# Shaping a minibinder against an archaeal YkgJ protein

The starting design is a 73-residue minibinder that lays its first helix, along with nearby strands and loops, against a YkgJ family cysteine cluster protein from Archaea. The target sequence may be just one domain of that protein. Every structure and binding outcome here comes from prediction, and none has been measured.

Target sequence: MLSKKEIQKKLEKIYAKIPNFECKHCHECEGPIIWFKPEEIMIRDYLEKNNMQYIKWTKEEFQKNKNKCPYLKNDRCSIYPVRPIVCRLQGTTEDLPCKHNKKILLTKKQVDEIKKEYEQLLREVDGIGVIYSTKKYQ

Starting binder: NEKEREEALEAVREIVRAVLRFLNGTLEELLRFEELGGDLYLIEFRIKIRDRDYIAVGIVDKNADVLEFRVRR

Computed backbone of the complex, before any changes:
């Protein structure tokens, strides 16, 4: 079984394969946000070090906040350095477009290889689970 | 009641769809939809990810808040 430090190191190597681009903070691409145990470990460590609360909203709380992400504060992601893989992949490829970035930074094949590596990490951390999900209620 | 059950089922199904969209999987069938003590629902789906079968398990309360979700082999 991998230690928390080993899990974080493996996740960081995966993240290093995902190019950055300048986010304009329009928040139009925010869909359901899921993350699994590797991200949970990294996010909880970040929150603790920055004296921040872990947030899990009920359906009513999402509705009252217009189904926005609980970590959206002052029009910015408050956990940006440790944001989940889904948030990092958004805008990098044709299948996950961002209107503020028209360049294809990753091919579909490259994204699939990144997802395969991530999936393998999930299997190494004792199963695949969803630790956090922002569910949009309509 | 029927609406409560439908909302609980859809709550878990929406999470399953998000997982499957990200991991390029498919929803195969609903395996279980049972009431547990304490006003909870147990919902299980069989899913397939890269030619492997898994079971997605959700525990949902009467307000359709998903209290636990996991994927197991």
């Amino acid at each position: 079984m991998l230690s928390k430090k080993e899990i974080q190191k493996k996740l960081e190597k995966i993240y290093a394969k995902i190019p950055n681009f300048e986010c304009k903070h329009c928040h139009e691409c925010e869909g359901p946000i899921i993350w699994f145990k590797p991200e949970e470990i990294m996010i909880r460590d970040y929150l603790e070090k920055n004296n921040m609360q872990y947030i899990k909203w009920t359906k009513e709380e999402f509705q009252k906040n217009k189904n926005k992400c609980p970590y959206l504060k002052n029009d910015r992601c408050s956990i940006y350095p440790v944001r989940p893989i889904v948030c990092r992949l958004q805008g990098t490829t044709e299948d996950l477009p961002c209107k503020h970035n028209k360049k294809i930074l990753l091919t579909k094949k490259q994204v699939d290889e990144i997802k395969k590596e991530y999936e393998q990490l999930l299997r190494e951390v004792d199963g695949i689970g969803v630790i956090y999900s922002t569910k949009k209620y309509q | 009641n029927e609406k409560e059950r439908e909302e609980a089922l859809e709550a878990v199904r929406e999470i399953v769809r998000a997982v499957l969209r990200f991991l390029n999987g498919t929803l195969e069938e609903l395996l279980r939809f049972e009431e547990l003590g304490g006003d909870l629902y147990l919902i299980e789906f069989r899913i397939k990810i890269r030619d492997r079968d898994y079971i997605a398990v959700g525990i949902v309360d009467k307000n359709a808040d998903v209290l636990e979700f996991r994927v197991r082999r």

On the binder's first helix, Phe22 nestles among the target's Ile85, Val86, Leu89, Lys115 and Tyr118, while Val19 rests on target Phe36. The binder's Asn24, Arg50 and Arg52 face a charged helical stretch of the target running from Asp112 to Arg123. Binder Tyr54 and Val71 lean on Ile128 in a target loop, and binder Asp65 reaches the target's Thr58 and Lys59.

Each step makes one replacement in the binder and is compared with the current lead, which at first is the starting design.

## The charged stretch and the hydrophobic pocket

What happens when arginine 50, in a binder loop, changes to asparagine? The prediction is about level, and the lead stays as it is. Arg50 forms salt bridges with the target's Asp112 and Glu119 and lies against Lys116. The shorter, neutral Asn50 reaches only Glu119, touching it and making a hydrogen bond. The salt bridges apparently add little net benefit, perhaps because water competes well for these charges.

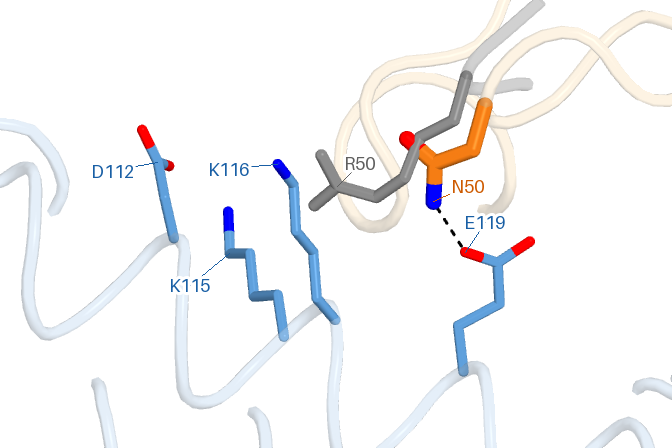
Arginine 50 to asparagine near target Asp112, Lys116 and Glu119, with the old side chain in gray, the new one in orange and target residues in blue. Dashes in these pictures mark polar contacts in a single prediction; the discussion ignores those that don't recur across predictions.

How does the first helix respond to changing phenylalanine 22 to lysine? The result is a large predicted loss. Phe22 sits in the target pocket lined by Ile85, Val86, Leu89, Lys115 and Tyr118, and makes a backbone hydrogen bond to Lys115. With Lys22, the binder cannot be placed reliably at all. A flexible, charged side chain is probably a poor substitute for a flat ring in these largely greasy surroundings.

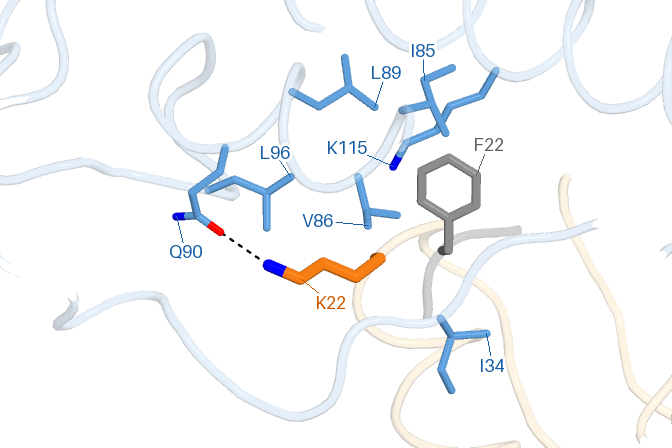
Phenylalanine 22 to lysine, with target Ile85, Val86, Leu89 and Lys115.

## The rim of the interface

What does changing aspartate 65 to leucine do in its binder loop? This design comes out behind in the prediction. Asp65 touches the target's Thr58 and hydrogen-bonds to the backbone of Lys59. Leucine's side chain cannot make such a bond, and it lies against target Gln138 instead. The polar attachment seems to be worth more than the new contact.

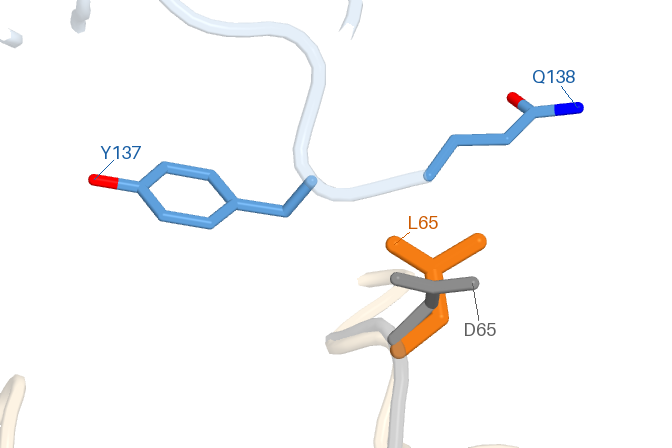
Aspartate 65 to leucine near target Tyr137 and Gln138, with the old binder laid onto the new pose.

Back on the first helix, what follows from changing alanine 11 to isoleucine? The step brings a predicted loss. Ala11 has no consistent contact with the target, whereas Ile11 reaches target Tyr137, and binder Leu23 now meets target Phe36. These added contacts do not explain the loss, but they show that touching more of the target does not guarantee a better prediction.

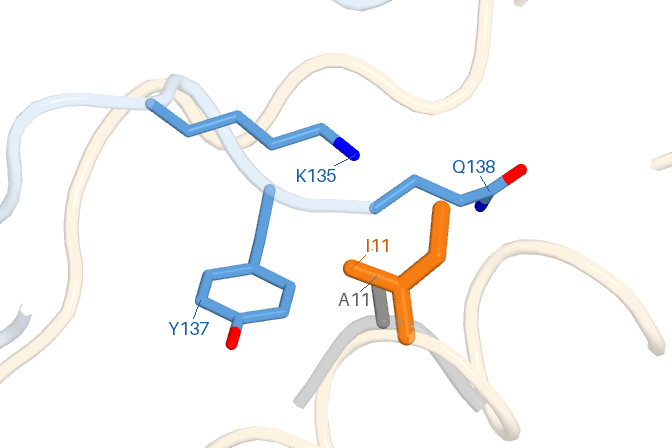
Alanine 11 to isoleucine, with target Lys135, Tyr137 and Gln138.

How does the binder fare with alanine 64 to methionine, another loop replacement? There is no real predicted change, so it is not kept. Ala64 only grazes the target's Tyr137, and the longer Met64 finds no lasting partner. The position appears to contribute little with either side chain.

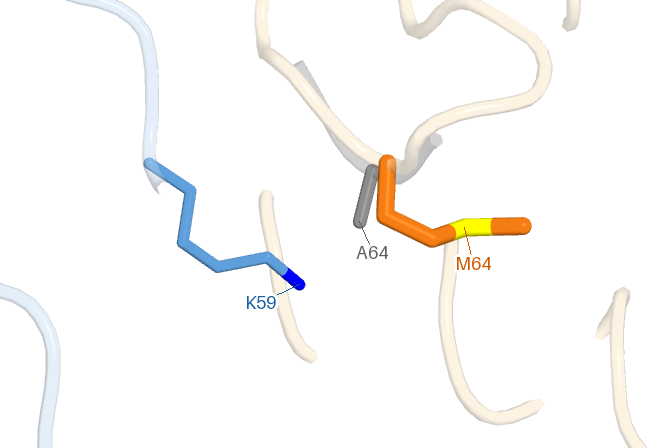
Alanine 64 to methionine, with target Lys59.

## The first helix and the residues facing the target's helix

What comes of changing arginine 50 to aspartate? It falls behind the current lead in the prediction. Arginine's salt bridges to the target's Asp112 and Glu119 give way to one between Asp50 and target Arg123. The binder shifts, and its Leu23 comes against target Glu119. Asp50 also sits close to Glu119, and repulsion between the two negative charges may outweigh the new pairing.

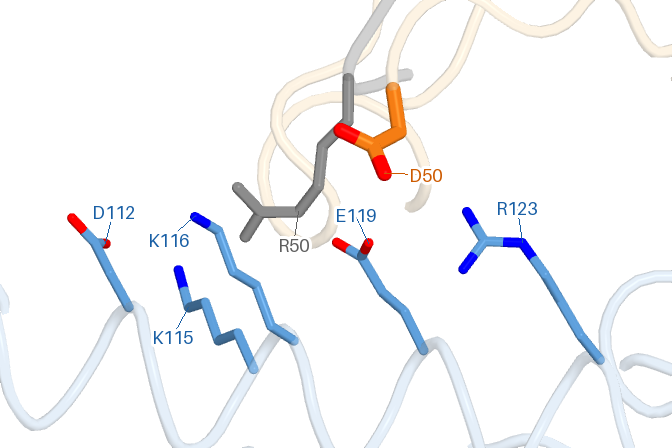
Arginine 50 to aspartate, with target Asp112, Glu119 and Arg123.

What is the effect of leucine 23 to phenylalanine on the first helix? This is a predicted gain, and the design becomes the current lead. Leu23 makes no dependable contact with the target. With a shift in the pose, Phe23 settles against the target's Tyr118, Glu119 and Leu122. The broader ring probably covers surface that leucine leaves open, extending the hydrophobic patch begun by binder Phe22.

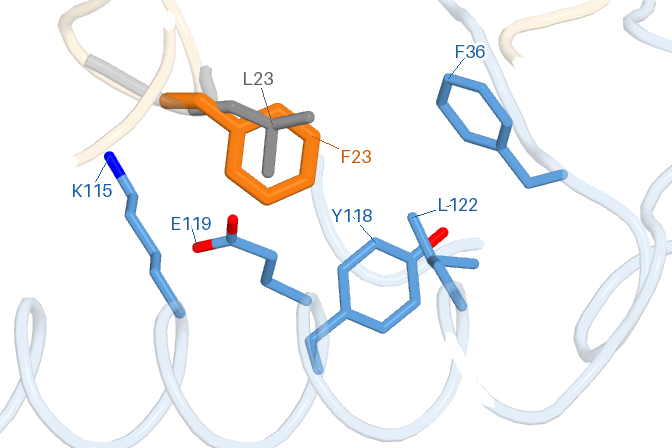
Leucine 23 to phenylalanine, with target Tyr118, Glu119 and Leu122.

One helical turn away, what about valine 19 to tyrosine? It comes out far behind in the prediction. In the current lead, Val19 fits against the target's Ile34 and Phe36, but Tyr19 keeps only Phe36. The binder moves, bringing its Phe23 onto target Lys115 and its Phe69 onto target Phe36, while its Arg50 leaves Asp112 and Lys116 and its Arg52 draws away from Arg123. Tyrosine is likely too bulky for the space that valine fills.

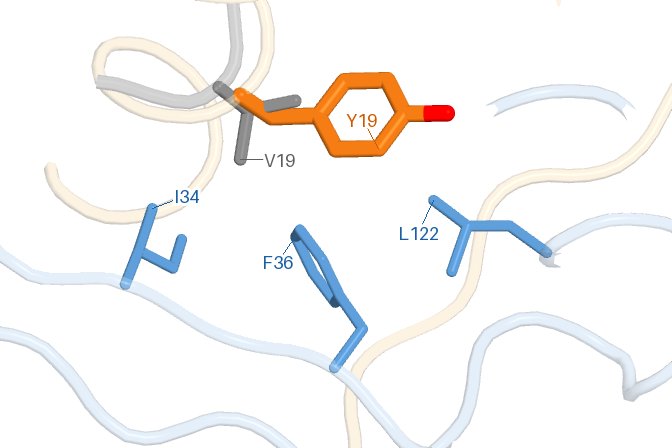
Valine 19 to tyrosine, with target Ile34, Phe36 and Leu122.

## The strands and loops near the target's Glu119 and Arg123

At the binder's C-terminus, what does arginine 73 to leucine do? The prediction hardly moves, and the lead keeps arginine. Arg73 hydrogen-bonds to the backbone of target Arg123 but also brings two positive charges together. Leu73 has neither interaction, and elsewhere binder Val66 gains a backbone hydrogen bond to target Lys56. The lost bond and the relieved repulsion may roughly cancel.

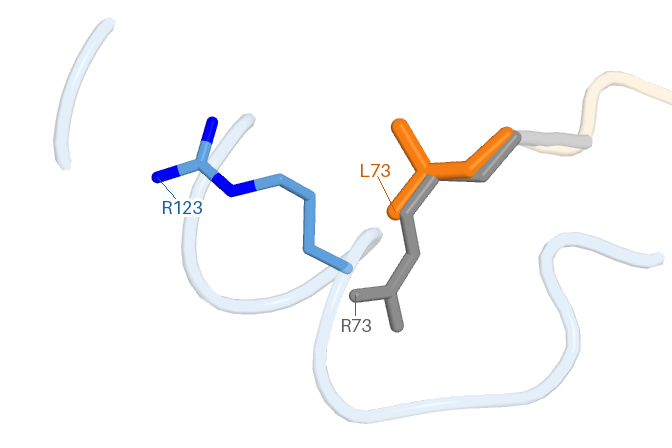
Arginine 73 to leucine, with target Arg123.

How does the loop respond to arginine 50 to proline? The two designs are predicted to be about even, so the lead stands. Here Arg50 has salt bridges with the target's Asp112 and Glu119, bonds to the Asp112 backbone, and lies against the similarly charged Lys116. Pro50 holds none of these contacts. Arginine's whole network therefore looks dispensable, however impressive it appears.

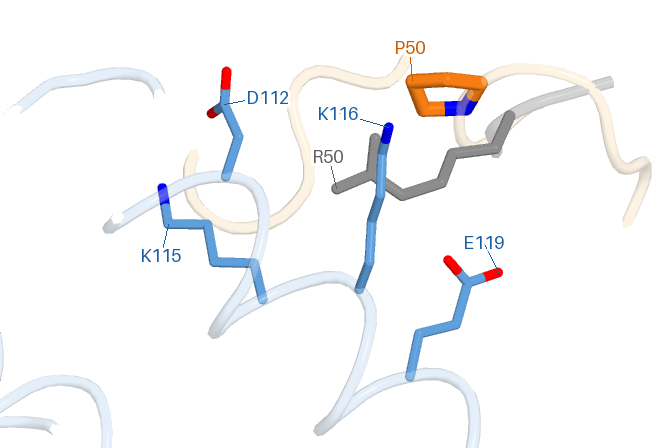
Arginine 50 to proline, with target Asp112, Lys116 and Glu119.

On the third strand, what results from changing arginine 52 to histidine? The design comes out ahead in the prediction and takes over as the current lead, now carrying Phe23 and His52. Arg52 lies against the target's Arg123, positive charge beside positive charge. His52 keeps the contact and adds a hydrogen bond, while binder Val66 gains a backbone bond to target Lys56. Histidine is mostly uncharged at neutral pH, so it plausibly turns a repulsive pairing into a favorable one.

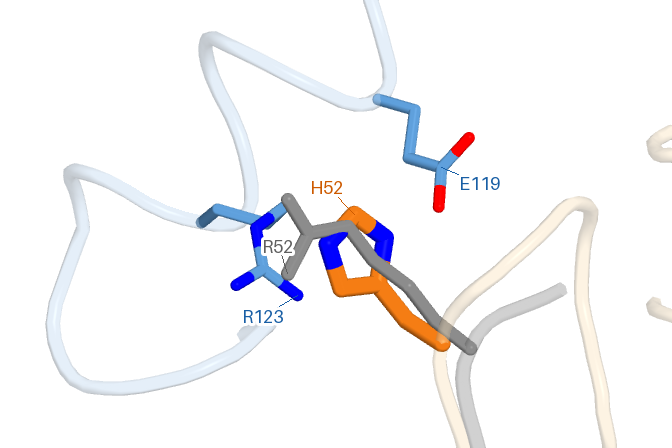
Arginine 52 to histidine, with target Glu119 and Arg123.

With His52 in place, how does arginine 50 to asparagine fare? It is level in the prediction, and the lead is unchanged. Asn50 gives up arginine's bond to the backbone of target Asp112, stays against Lys116, and exchanges the Glu119 salt bridge for a hydrogen bond. Binder His52 also bonds to Glu119, and binder Glu14 touches target Tyr137. Neutral partners seem to serve Glu119 about as well as a charged one.

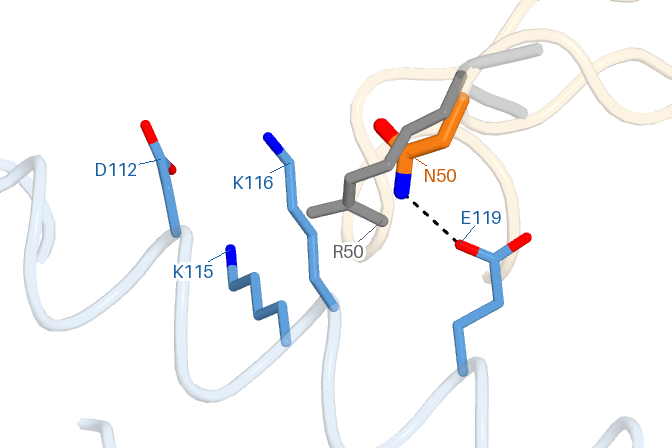
Arginine 50 to asparagine in the His52 design, with target Asp112, Lys116 and Glu119.

## The pocket and the fourth strand

What happens with phenylalanine 22 to valine? The predicted loss is large. Val22 retains the backbone bond to target Lys115, but of the pocket's lining it touches only Val86. Farther off, binder His52 no longer rests on target Arg123, and the hydrogen bonds from binder Tyr54 to target Glu119 and from binder Val66 to target Lys56 disappear. Being hydrophobic is apparently not enough here, since the side chain also has to fill the pocket.

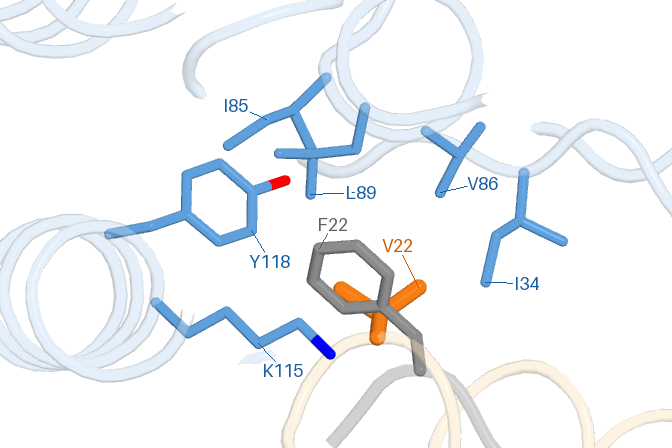
Phenylalanine 22 to valine, with target Ile85, Val86, Leu89, Lys115 and Tyr118.

On the fourth strand, what does arginine 70 to lysine change? Very little in the prediction, and it is not carried forward. Arg70 just brushes the target's Gly129, while Lys70 leans on Ile128, and binder Phe23 loses touch with target Phe36. Either long, positive side chain seems acceptable beside this target loop.

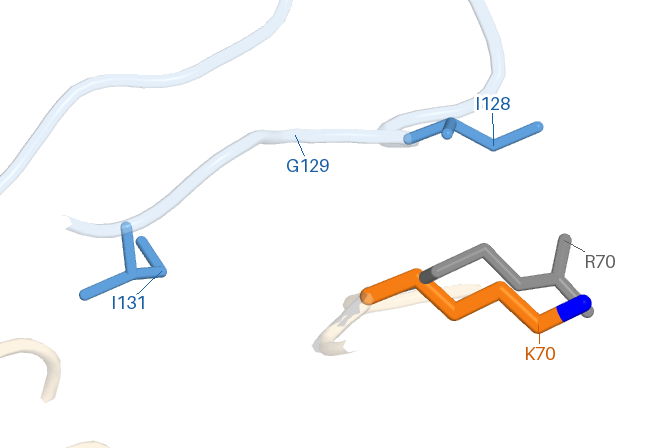
Arginine 70 to lysine, with target Ile128, Gly129 and Ile131.

Next door, how does valine 71 to leucine compare? It is a predicted tie, leaving valine in the lead. Val71 sits against the target's Phe36, Ile128 and Ile131. Leu71 keeps Phe36 and Ile128, loses Ile131, and forms a hydrogen bond between its backbone and that of Ile128. This hydrophobic patch appears to accept either branched side chain.

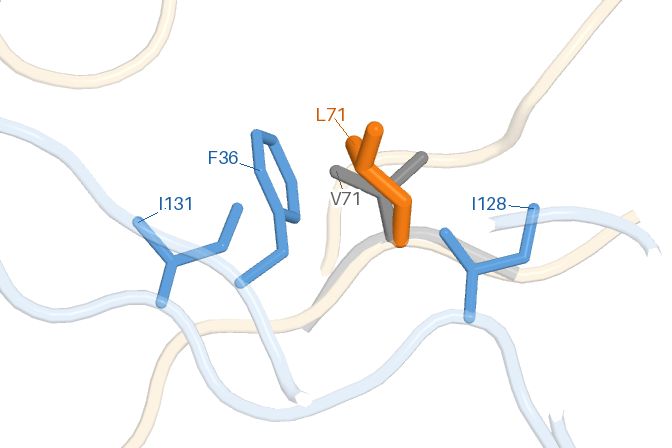
Valine 71 to leucine, with target Phe36, Ile128 and Ile131.

## Along the target's helix from Asp112 to Glu119

What follows from arginine 50 to lysine? The design drops far behind in the prediction. Lys50 loses arginine's contacts with the target's Asp112 and Lys116 and only skims Glu119. Binder Arg73 stops resting on target Arg123, while binder Arg70 gains a contact with target Ile128. The contacts do not explain so large a loss, because proline gives up even more at position 50 without a predicted cost.

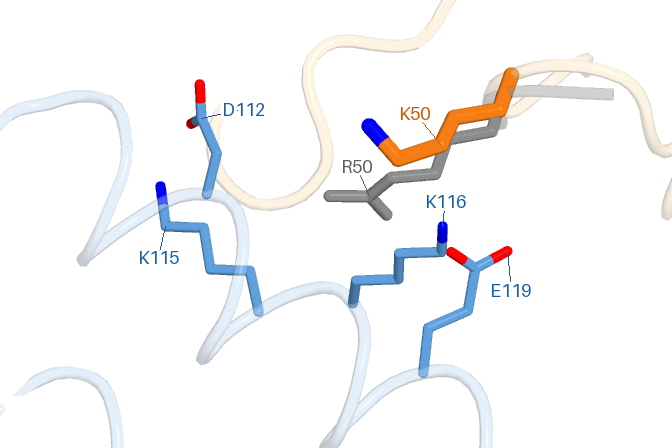
Arginine 50 to lysine, with target Asp112, Lys116 and Glu119.

And what of phenylalanine 22 to aspartate? A large predicted loss follows. Like valine, Asp22 keeps only the contact with target Val86 and the backbone bond to Lys115. Binder Arg50 now lies against target Glu119, but binder Phe23 leaves target Leu122, and the binder's Tyr54 and Val66 lose their bonds to Glu119 and Lys56. Aspartate is both small and charged, so it probably underfills the pocket and is costly to take out of water.

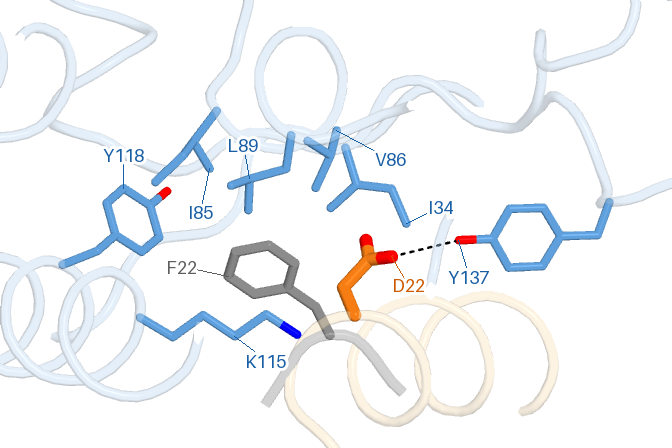
Phenylalanine 22 to aspartate, with target Ile85, Val86, Leu89, Lys115 and Tyr118.

Where does arginine 50 to histidine leave the design? It runs even with the current lead in the prediction and is not adopted. His50 drops the bond to the backbone of target Asp112, stays on Lys116, and trades the Glu119 salt bridge for a hydrogen bond. Binder His52 bonds to Glu119 too. The pattern resembles asparagine's and again suggests that a positive charge is unnecessary here.

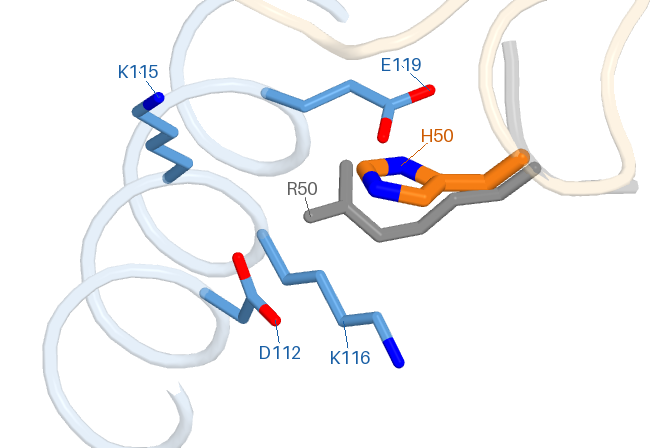
Arginine 50 to histidine, with target Asp112, Lys116 and Glu119.

How does arginine 50 to tyrosine turn out? There is neither a predicted gain nor a loss, and arginine remains. Tyr50 lies across the target's Lys116 and Glu119 without arginine's salt bridge or its bond to Asp112, while binder His52 picks up a hydrogen bond to Glu119. The site seems to have room for a large ring but no particular need for one.

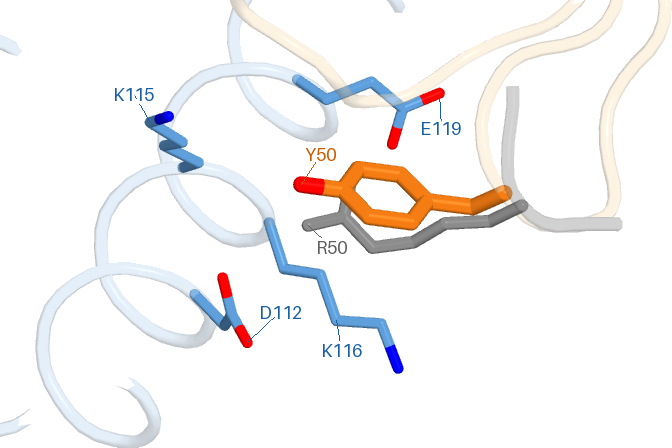
Arginine 50 to tyrosine, with target Asp112, Lys116 and Glu119.

## The whole interface

The best design overall carries two replacements, leucine 23 to phenylalanine and arginine 52 to histidine. It comes out far ahead of the starting design in the prediction, and its interface is modelled with confidence.

Final binder: NEKEREEALEAVREIVRAVLRFFNGTLEELLRFEELGGDLYLIEFRIKIRDHDYIAVGIVDKNADVLEFRVRR

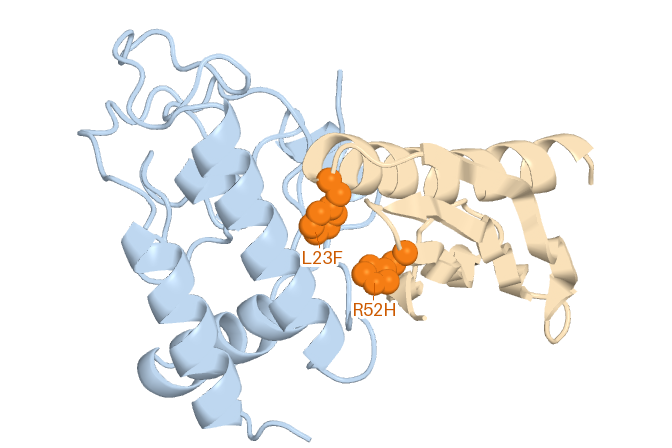
The whole final complex, with the target in pale blue, the binder in pale orange and the side chains that differ from the start as orange spheres.

The predictions favor a hydrophobic core supplied by the binder's first helix. Position 22 wants a large, nonpolar ring for the target pocket around Ile85, Val86, Leu89 and Tyr118, and small or charged substitutes bring heavy predicted losses. Phenylalanine is also favored over leucine at 23, where it covers the target's Phe36, Tyr118, Glu119 and Leu122. Position 19 does far better with compact valine than with tyrosine, while either valine or leucine suits 71 against target Phe36 and Ile128.

Around that core, the predictions favor well-matched polar partners. Histidine at binder position 52 suits target Arg123 better than arginine does, and aspartate at 65, bonded to the backbone of target Lys59, does better than leucine. Binder Tyr54 also bonds to target Glu119 and Arg123, and binder residues 66, 67 and 69 make backbone bonds to target Lys56 and Ile131, though no replacement tests them.

Binder position 50 tolerates arginine, asparagine, proline, histidine or tyrosine, but aspartate and especially lysine are predicted to hurt. Positions 64, 70 and 73 are indifferent to the replacements tried, and isoleucine at 11 is best avoided. Overall, the predictions favor filling the hydrophobic pocket, covering the surface beside it without crowding, and giving the target's Arg123 a neutral hydrogen-bonding partner.